A nanobody against a Planctomycetia plasmid stabilization protein

The surface this nanobody covered was a patchwork of strand, loop and helix on a plasmid stabilization protein from Planctomycetia. It offered aromatic and aliphatic side chains to pack against, along with stretches of loop backbone available for hydrogen bonding. All structures and outcomes described here were computed from a structural model, and however plausible, none was verified by measurement.

Target sequence: MNGRISKRRAAERDLVDVFHYYLSKKTLKTARGFLTQAEATFERLAKMPSLGTRYHLPGRDDVEVRYMPISRFRMYIVFYRPATDGVEILRVIHGARDIESLAGLHPG

Starting nanobody sequence: QVQLVESGGGLVQAGGSLRLSCAASGSLSNVISMGWYRQAPGKQRELVAAINVGDYIYYADSVKGRFTLSRDNAKNTVYLQMNSLKPEDTAVYYCNVSILGSYWGQGTQVTVSS

Predicted structure:
């Protein structure tokens, strides 16, 4: 696996928040499992950046954003951009509970 | 714009069933999830069941085994079959469609009498 994975600060915060959620609501094992599966998903995307589905940003056809559910934690969706040598992870969002977090997908 | 049409609420005795329906229309190309939330008096709105773009369905622990979410993709409609209803299920049930922001229905009252 040789694709590069970079994460925006917002994505890093998302991962920490989900980890703490599972730690408080479930177990440490589940919280660790989430991070393991999230990273495995990022690695798949870095190897094949076109694997996810195109997410169409209104008014920004010049920006390619894609999404893919996290393995075993499929209510969490990775939003990312393909990059020349891998992927940039933009957000990791629970599509039902984290409704307002989708605003962070827009540049600027 | 997204429009939601909810139906199916009402009054039912404990142990009974109701089926909620939510039809979505409009700009649906970016839908991340569709599902149902509920809010009882004096409580925060809670997620009941949702289906995401990967066809994963999840349920709140309190409704697992009693409620079934299904989707008709041709009609952009989700259904919530609610069986073995309990008085604790009494709430206003809201349809939600998650896109760039969130779109909510007006809510449908479900009342379960003892």
């Amino acid at each position: 696996m040789n694709g590069r994975i970079s994460k925006r600060r917002a994505a890093e915060r998302d991962l920490v928040d989900v980890f703490h959620y599972y730690l408080s609501k479930k177990t440490l094992k589940t919280a660790r499992g989430f991070l393991t599966q999230a990273e495995a998903t990022f690695e798949r995307l870095a190897k094949m950046p076109s694997l996810g589905t195109r997410y169409h940003l209104p008014g920004r056809d010049d920006v390619e954003v894609r999404y893919m559910p996290i393995s075993r934690f499929r209510m969490y969706i990775v939003f990312y951009r393909p990059a020349t040598d891998g992927v940039e992870i933009l957000r990791v969002i629970h599509g039902a509970r984290d409704i307002e977090s989708l605003a962070g997908l827009h540049p600027g | 714009q997204v429009q939601l049409v909810e139906s199916g609420g009402g009054l039912v005795q404990a142990g009974g069933s109701l089926r909620l329906s939510c039809a979505a229309s409009g700009s649906l190309s970016n839908v991340i999830s569709m599902g149902w939330y509920r809010q009882a008096p004096g409580k925060q709105r809670e997620l009941v069941a949702a289906i995401n773009v990967g066809d994963y369905i999840y349920y709140a622990d309190s409704v697992k085994g009693r409620f079934t979410l299904s989707r008709d993709n041709a009609k952009n409609t989700v259904y919530l079959q609610m069986n073995s209803l309990k008085p604790e299920d009494t709430a206003v049930y809201y349809c939600n469609v998650s896109i760039l922001g969130s779109y909510w229905g007006q809510g449908t009252q479900v009342t379960v009498s003892s």

Residues are numbered sequentially along each chain, without an antibody numbering scheme. In the starting model, the binder's CDR1 lay against target Y55, H56, F79 and G95, its CDR2 met target Y67, R74, M75 and A96, and its CDR3 reached target Y55 and P58. Binder framework residues Y37 and L47 also touched target A96. Each variant was made from the running best, initially this starting design.

Against the running best, N52S was predicted to leave the nanobody a poorer binder. N52, in CDR2, had made a hydrogen bond to the backbone of target R74, and with serine there the complex could not be modelled reliably. Serine can also hydrogen bond, but it is shorter and probably could not span the gap. The asparagine stayed.

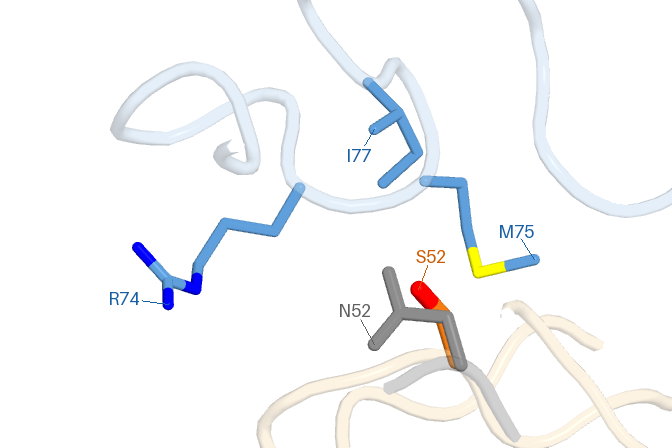
The N52S mutation beside target R74, M75 and I77, with the old side chain in gray, the new one in orange and target residues in blue. Only one of the repeated predictions is pictured each time, with dashes for its possible hydrogen bonds; a bond that most other predictions lack is treated as absent in the text.

Where Y56I was made, the computed affinity slipped. This CDR2 tyrosine had rested against target R74 and M75, whereas the variant had no well-defined placement. A flat ring suits both an arginine's guanidinium group and a methionine's sulfur, and a branched aliphatic side chain was presumably a poor substitute. The mutation was dropped.

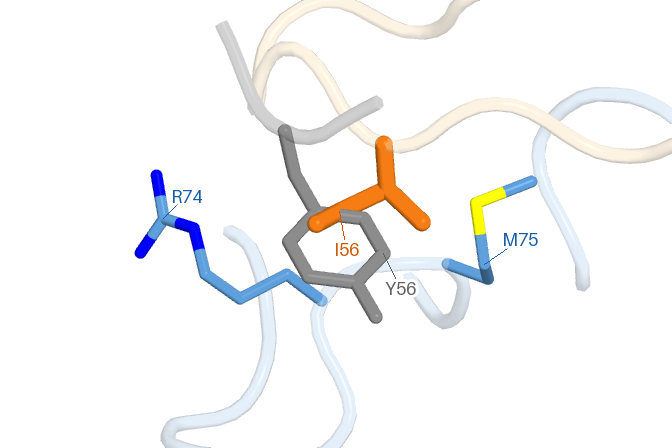
Binder mutation Y56I with target R74 and M75.

One would expect the N30D+S98D+G101R variant to bind the target more weakly than the running best. In CDR1, N30 had touched target Y55 and H56 and bonded to the H56 backbone. In CDR3, S98 had only grazed target G95 and I99, and G101 had grazed that same isoleucine. Placing new charges near largely nonpolar groups may have been costly, but there was no dependable model of the new contacts, and no single mutation could be blamed. None was kept.

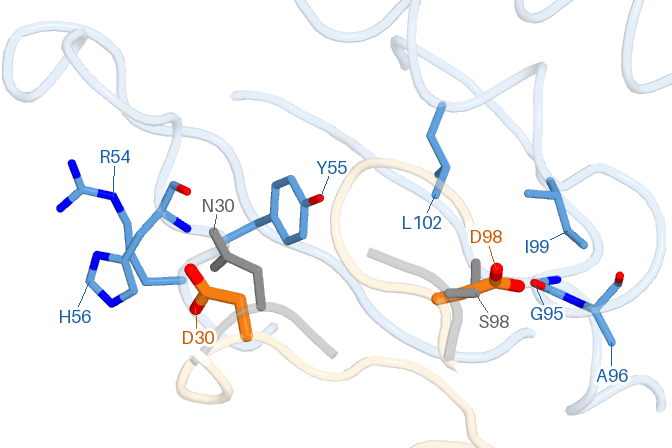
N30D and S98D, with the variant superposed on the earlier design's pose, near target Y55, H56, G95 and I99.

The combination N52Y+Y58L+G101W was expected to weaken the complex. It removed the asparagine that bonded to the backbone of target R74, took away a CDR2 ring lying on target M75 and A96, and replaced a CDR3 glycine with the largest side chain of all. The binder's position became uncertain. Lost contacts or crowding could each have accounted for this, and the starting design remained the running best.

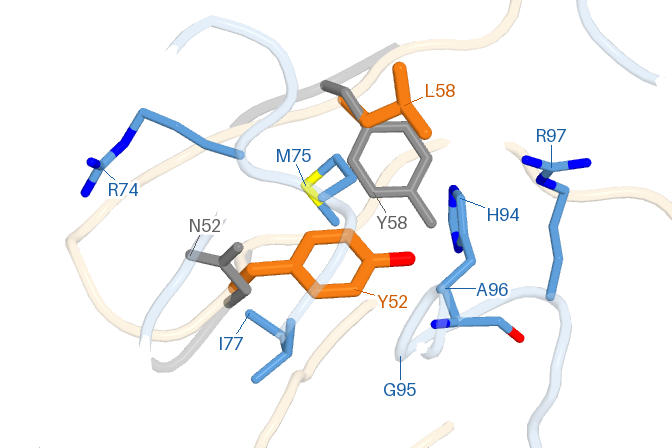
N52Y and Y58L, overlaid on the earlier design's pose, with target R74, M75, A96 and R97.

With G54F, the modelled interface was likely better than that of the running best. The CDR2 glycine had offered a backbone hydrogen bond to target R74. In its place, phenylalanine packed against target Y67, M68, P69 and I77, a largely hydrophobic patch on the strands, and binder Y56 picked up a hydrogen bond to R74. Burying that patch under a ring was the probable source of the gain. This variant became the running best.

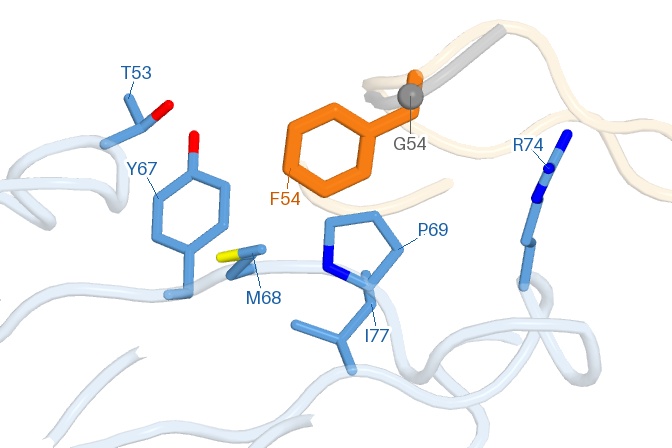
G54F among target Y67, M68, P69, R74 and I77.

S33L+N52L+L100F appeared severely detrimental to predicted binding. Binder S33, in CDR1, had bonded to the backbone of target G95. Binder N52 had bonded to that of R74 and by now also touched target M75, while L100, in CDR3, had leaned on target Y55 and P58. No convincing arrangement emerged for the variant, and it was discarded. Leucine side chains cannot make either hydrogen bond, which was one plausible explanation, although the mutations were not separated.

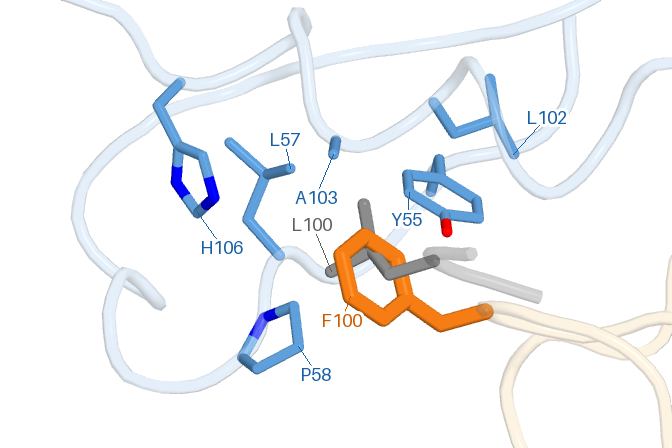
The L100F mutation near target Y55, P58, L102, A103 and H106.

S33R was predicted to make a poorer binder than the running best. The small serine that had bonded to the backbone of target G95 became a long, charged residue, and the nanobody no longer docked in a trustworthy way. So close to the target's main chain, there was probably too little room for arginine. Serine was retained.

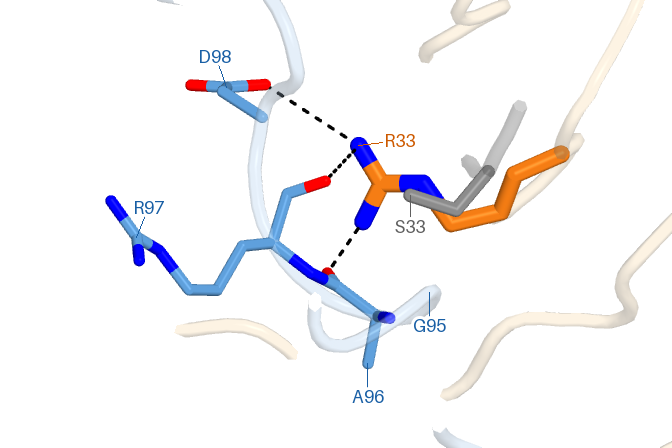
S33R next to target G95, A96, R97 and D98.

When N30G was introduced, the modelled affinity was essentially preserved. The asparagine's packing against target Y55 and H56 went, as did its bond to the H56 backbone, and the glycine instead bonded to Y55 through its own backbone. Either that compensated, or the side chain had contributed less than its contacts suggested. The running best was unchanged.

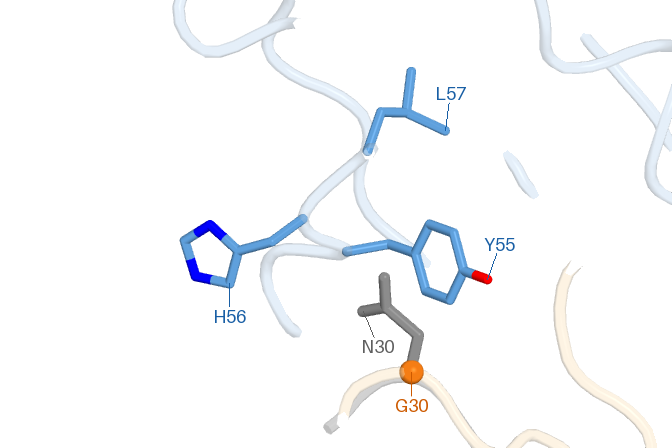
N30G alongside target Y55, H56 and L57.

The S33A variant would be expected to bind about as tightly as the running best. Alanine gave up the hydrogen bond to target G95 but still sat against that residue. Taken with the arginine result, this suggested that small size mattered more at binder position 33 than the hydroxyl did. With no gain, alanine was not adopted.

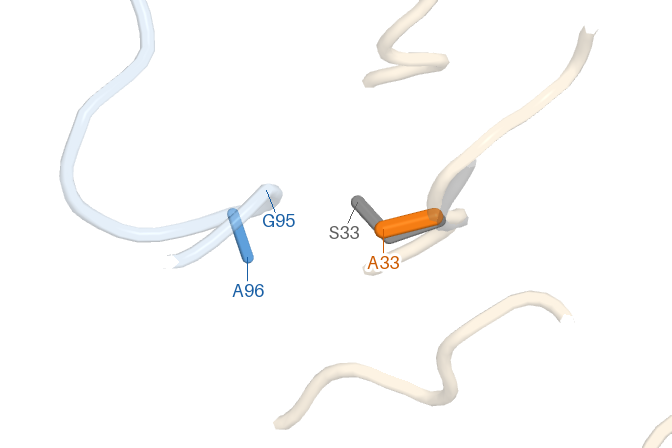
S33A with target G95 and A96.

A50D was expected to weaken the complex greatly. The CDR2 alanine had made only glancing contact with target M75 and A96, so lost contacts did not explain the size of the effect, and the variant gave no reliable structure to inspect. A carboxylate at this position may have been shut away from water with no partner to offset its charge. The mutation was rejected.

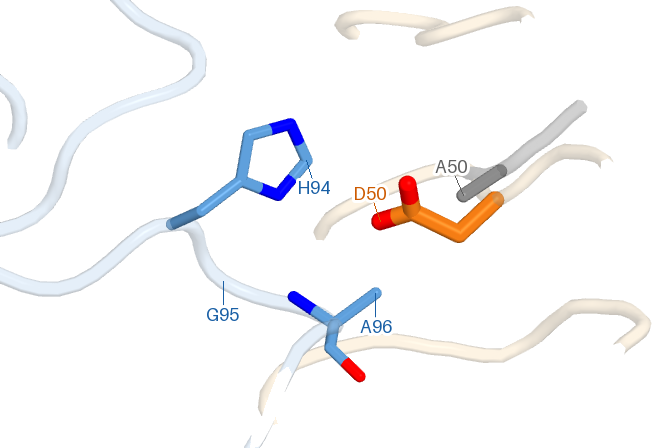
A50D near target H94, G95 and A96.

For V53I, the computed interface was likely far worse than that of the running best. The CDR2 valine had packed against target Y67, and with just one more methylene the binder could not be placed with any certainty. That contact alone hardly explained such a loss, though a snug site with no spare room could have. Valine stayed.

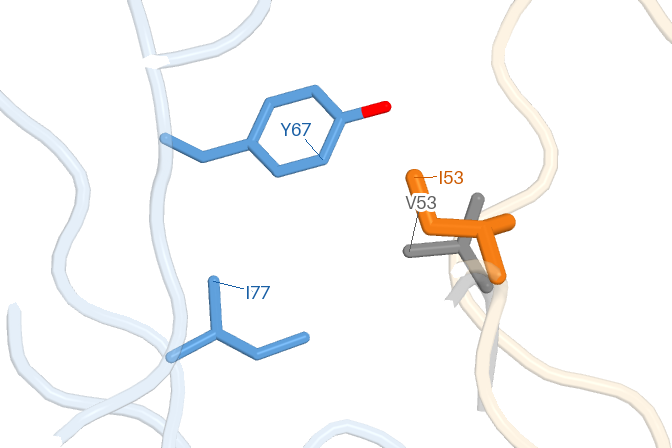
V53I beside target Y67 and I77.

N30S+F54G+L100F appeared, taken as a whole, inconsequential for predicted binding. Binder S30 kept a bond to the backbone of target H56, added one from its own backbone to Y55, and touched Y55 and P58. Binder F100 lay against target P58 and H106, where the leucine had met Y55 and P58. Restoring glycine at position 54 left only faint contact with target P69, R74 and I77. Elsewhere, binder V53 gained target I77, but binder I32 lost Y67, N52 lost M75, and Y56 lost its bond to R74. Since phenylalanine at 54 had helped on its own, the other two mutations may have offset its removal. The running best, with F54, was kept.

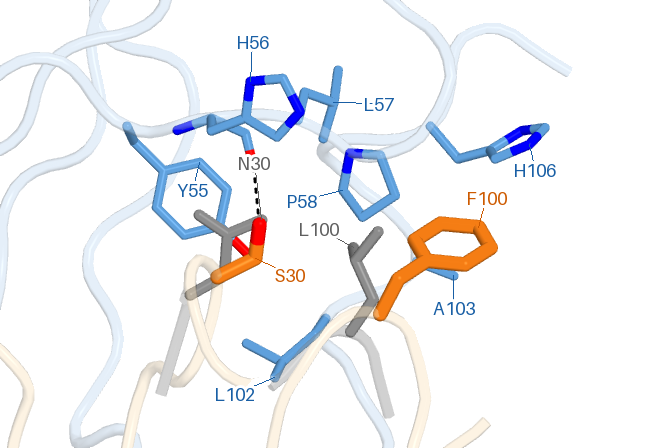
L100F and N30S with target Y55, H56, P58 and H106.

Against the running best, Y56E was predicted to give a much poorer binder. The tyrosine had both packed against target R74 and hydrogen bonded to it. Glutamate might look like a natural partner for arginine, yet the variant found no well-supported binding mode and was dropped. Together with the isoleucine result, this pointed to the aromatic ring as the useful feature.

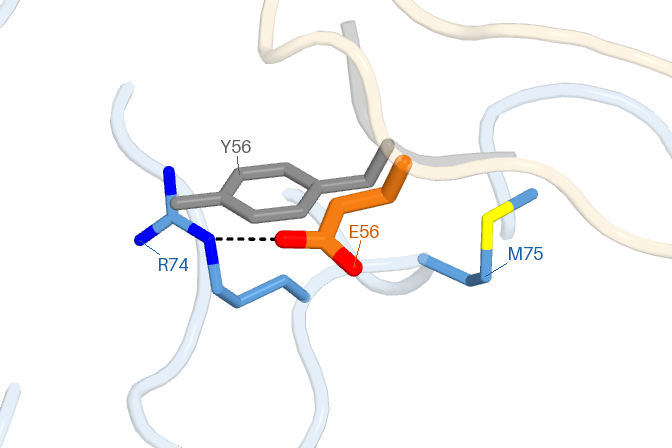
Binder mutation Y56E with target R74 and M75.

Where N30L was made, the predicted affinity held roughly steady. Leucine still touched target Y55 but lost the packing and hydrogen bond with H56, and binder I32 lost its contact with target Y67. As with glycine, the asparagine's particular interactions seemed dispensable. Nothing was gained either, so N30 remained.

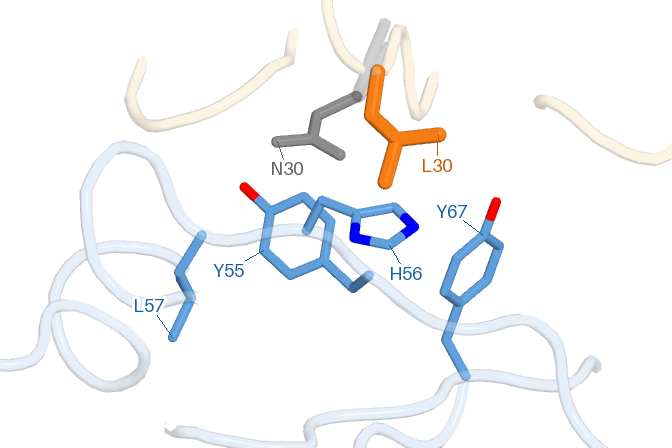
N30L near target Y55, H56, L57 and Y67.

One would expect the V53F variant to bind far more weakly than the running best. A phenylalanine could in principle have stacked on target Y67, the valine's partner, but no credible complex was obtained. Both larger replacements had now fared very badly, supporting the inference that space at binder position 53 was tight. The running best stood.

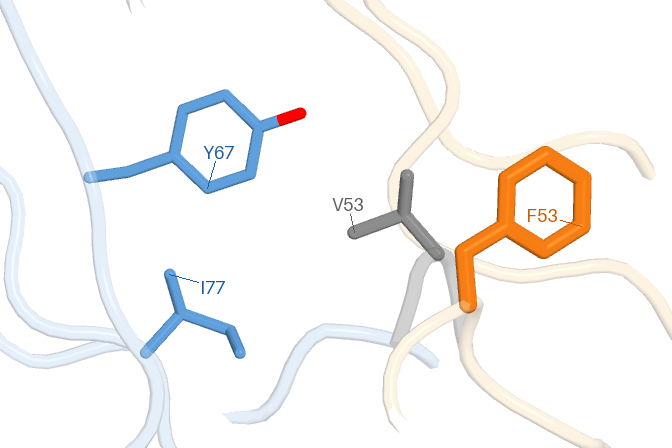
V53F beside target Y67 and I77.

L100Y was expected to strengthen the complex. The tyrosine preserved the leucine's packing against target Y55 and P58 and added a hydrogen bond to the backbone of target H56, while its main chain bonded to that of target A103. A ring tipped with a hydroxyl apparently suited a spot where nonpolar side chains lay beside accessible backbone. The mutation joined G54F in the running best.

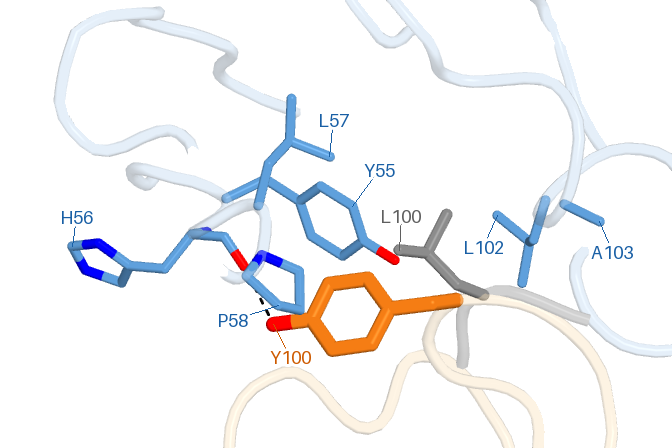
L100Y among target Y55, H56, P58, L102 and A103.

With I32V, the modelled interface was likely worse than that of the running best. At this stage the CDR1 isoleucine reached target Y55, Y67, F79 and L102, bridging loop, strand and helix. Valine retained only L102, and binder L47 also lost a contact with target R97. The shorter side chain probably left a hydrophobic hollow underfilled, and isoleucine was kept.

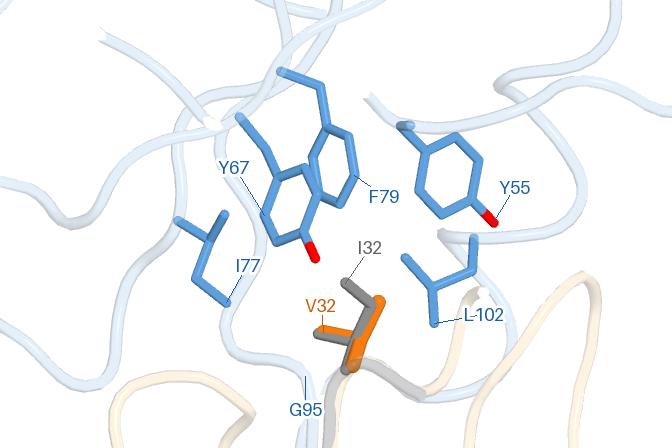
I32V with target Y55, Y67, F79 and L102.

S29E+S98G+G101P appeared strongly beneficial to predicted binding. In CDR1, S29 had had no consistent partner, whereas E29 lay against target H56. In CDR3, S98 had by now been bonding to the backbone of target G95, and glycine gave this up, merely brushing target I99. P101 skimmed target E100, much as the glycine had skimmed I99 and L102. Binder I32 exchanged target Y55 and L102 for G95 and I99, and binder Y56 regained target M75 while losing its bond to R74. These modest contacts did not readily explain so large a gain. Glycine permits unusual backbone angles and proline restricts them, so CDR3 may have been reshaped, but no mutation could be credited individually. All three were carried forward.

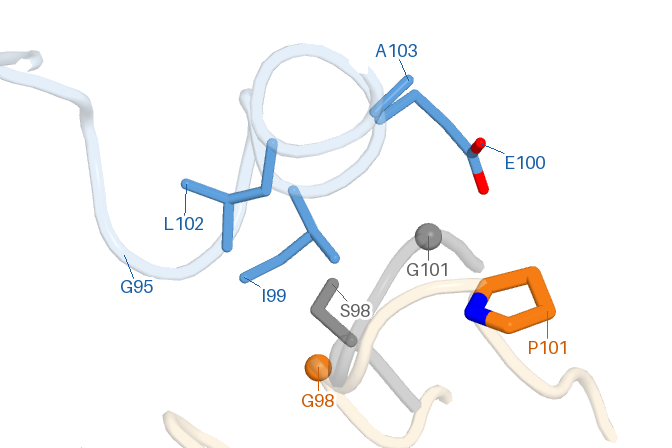
S98G and G101P near target G95, I99, E100, L102 and A103.

The best design overall was therefore S29E+G54F+S98G+L100Y+G101P, predicted to bind far better than the starting nanobody, with a confidently modelled interface. In that model, binder Y100 lay against target E100, L102, A103 and H106 instead of its earlier partners around Y55. The backbone of binder S102 bonded to target E100, and binder Y58 bonded to target R97.

Final nanobody sequence: QVQLVESGGGLVQAGGSLRLSCAASGSLENVISMGWYRQAPGKQRELVAAINVFDYIYYADSVKGRFTLSRDNAKNTVYLQMNSLKPEDTAVYYCNVGIYPSYWGQGTQVTVSS

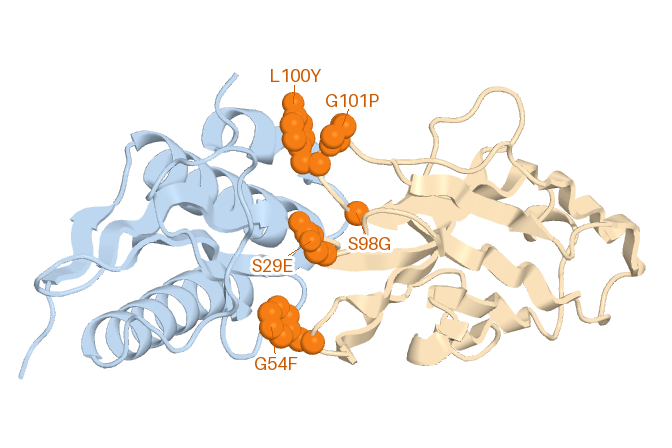
The whole final complex, with the target in pale blue, the binder in pale orange and the side chains that differ from the start as orange spheres.

For this target, the predictions favored a binder built around hydrophobic and aromatic packing. They preferred isoleucine at position 32 to fill the space by target Y67 and F79, phenylalanine at 54 over the strand patch around target P69 and I77, tyrosine at 56 against target R74 and M75, and tyrosine at 100. They also favored keeping asparagine at 52, bonded to the target's backbone, and taking E29, G98 and P101 together as a set. Binder Y37, L47 and Y58 completed the interface around target A96 and R97, though none was tested alone.

Binder position 30 was forgiving, accepting glycine or leucine, and position 33 accepted either serine or alanine. The predictions argued against a long side chain at 33, enlarging the valine at 53, aspartate in place of the alanine at 50, shortening residue 32 or 52, and trading the ring at 56 for an aliphatic or acidic side chain.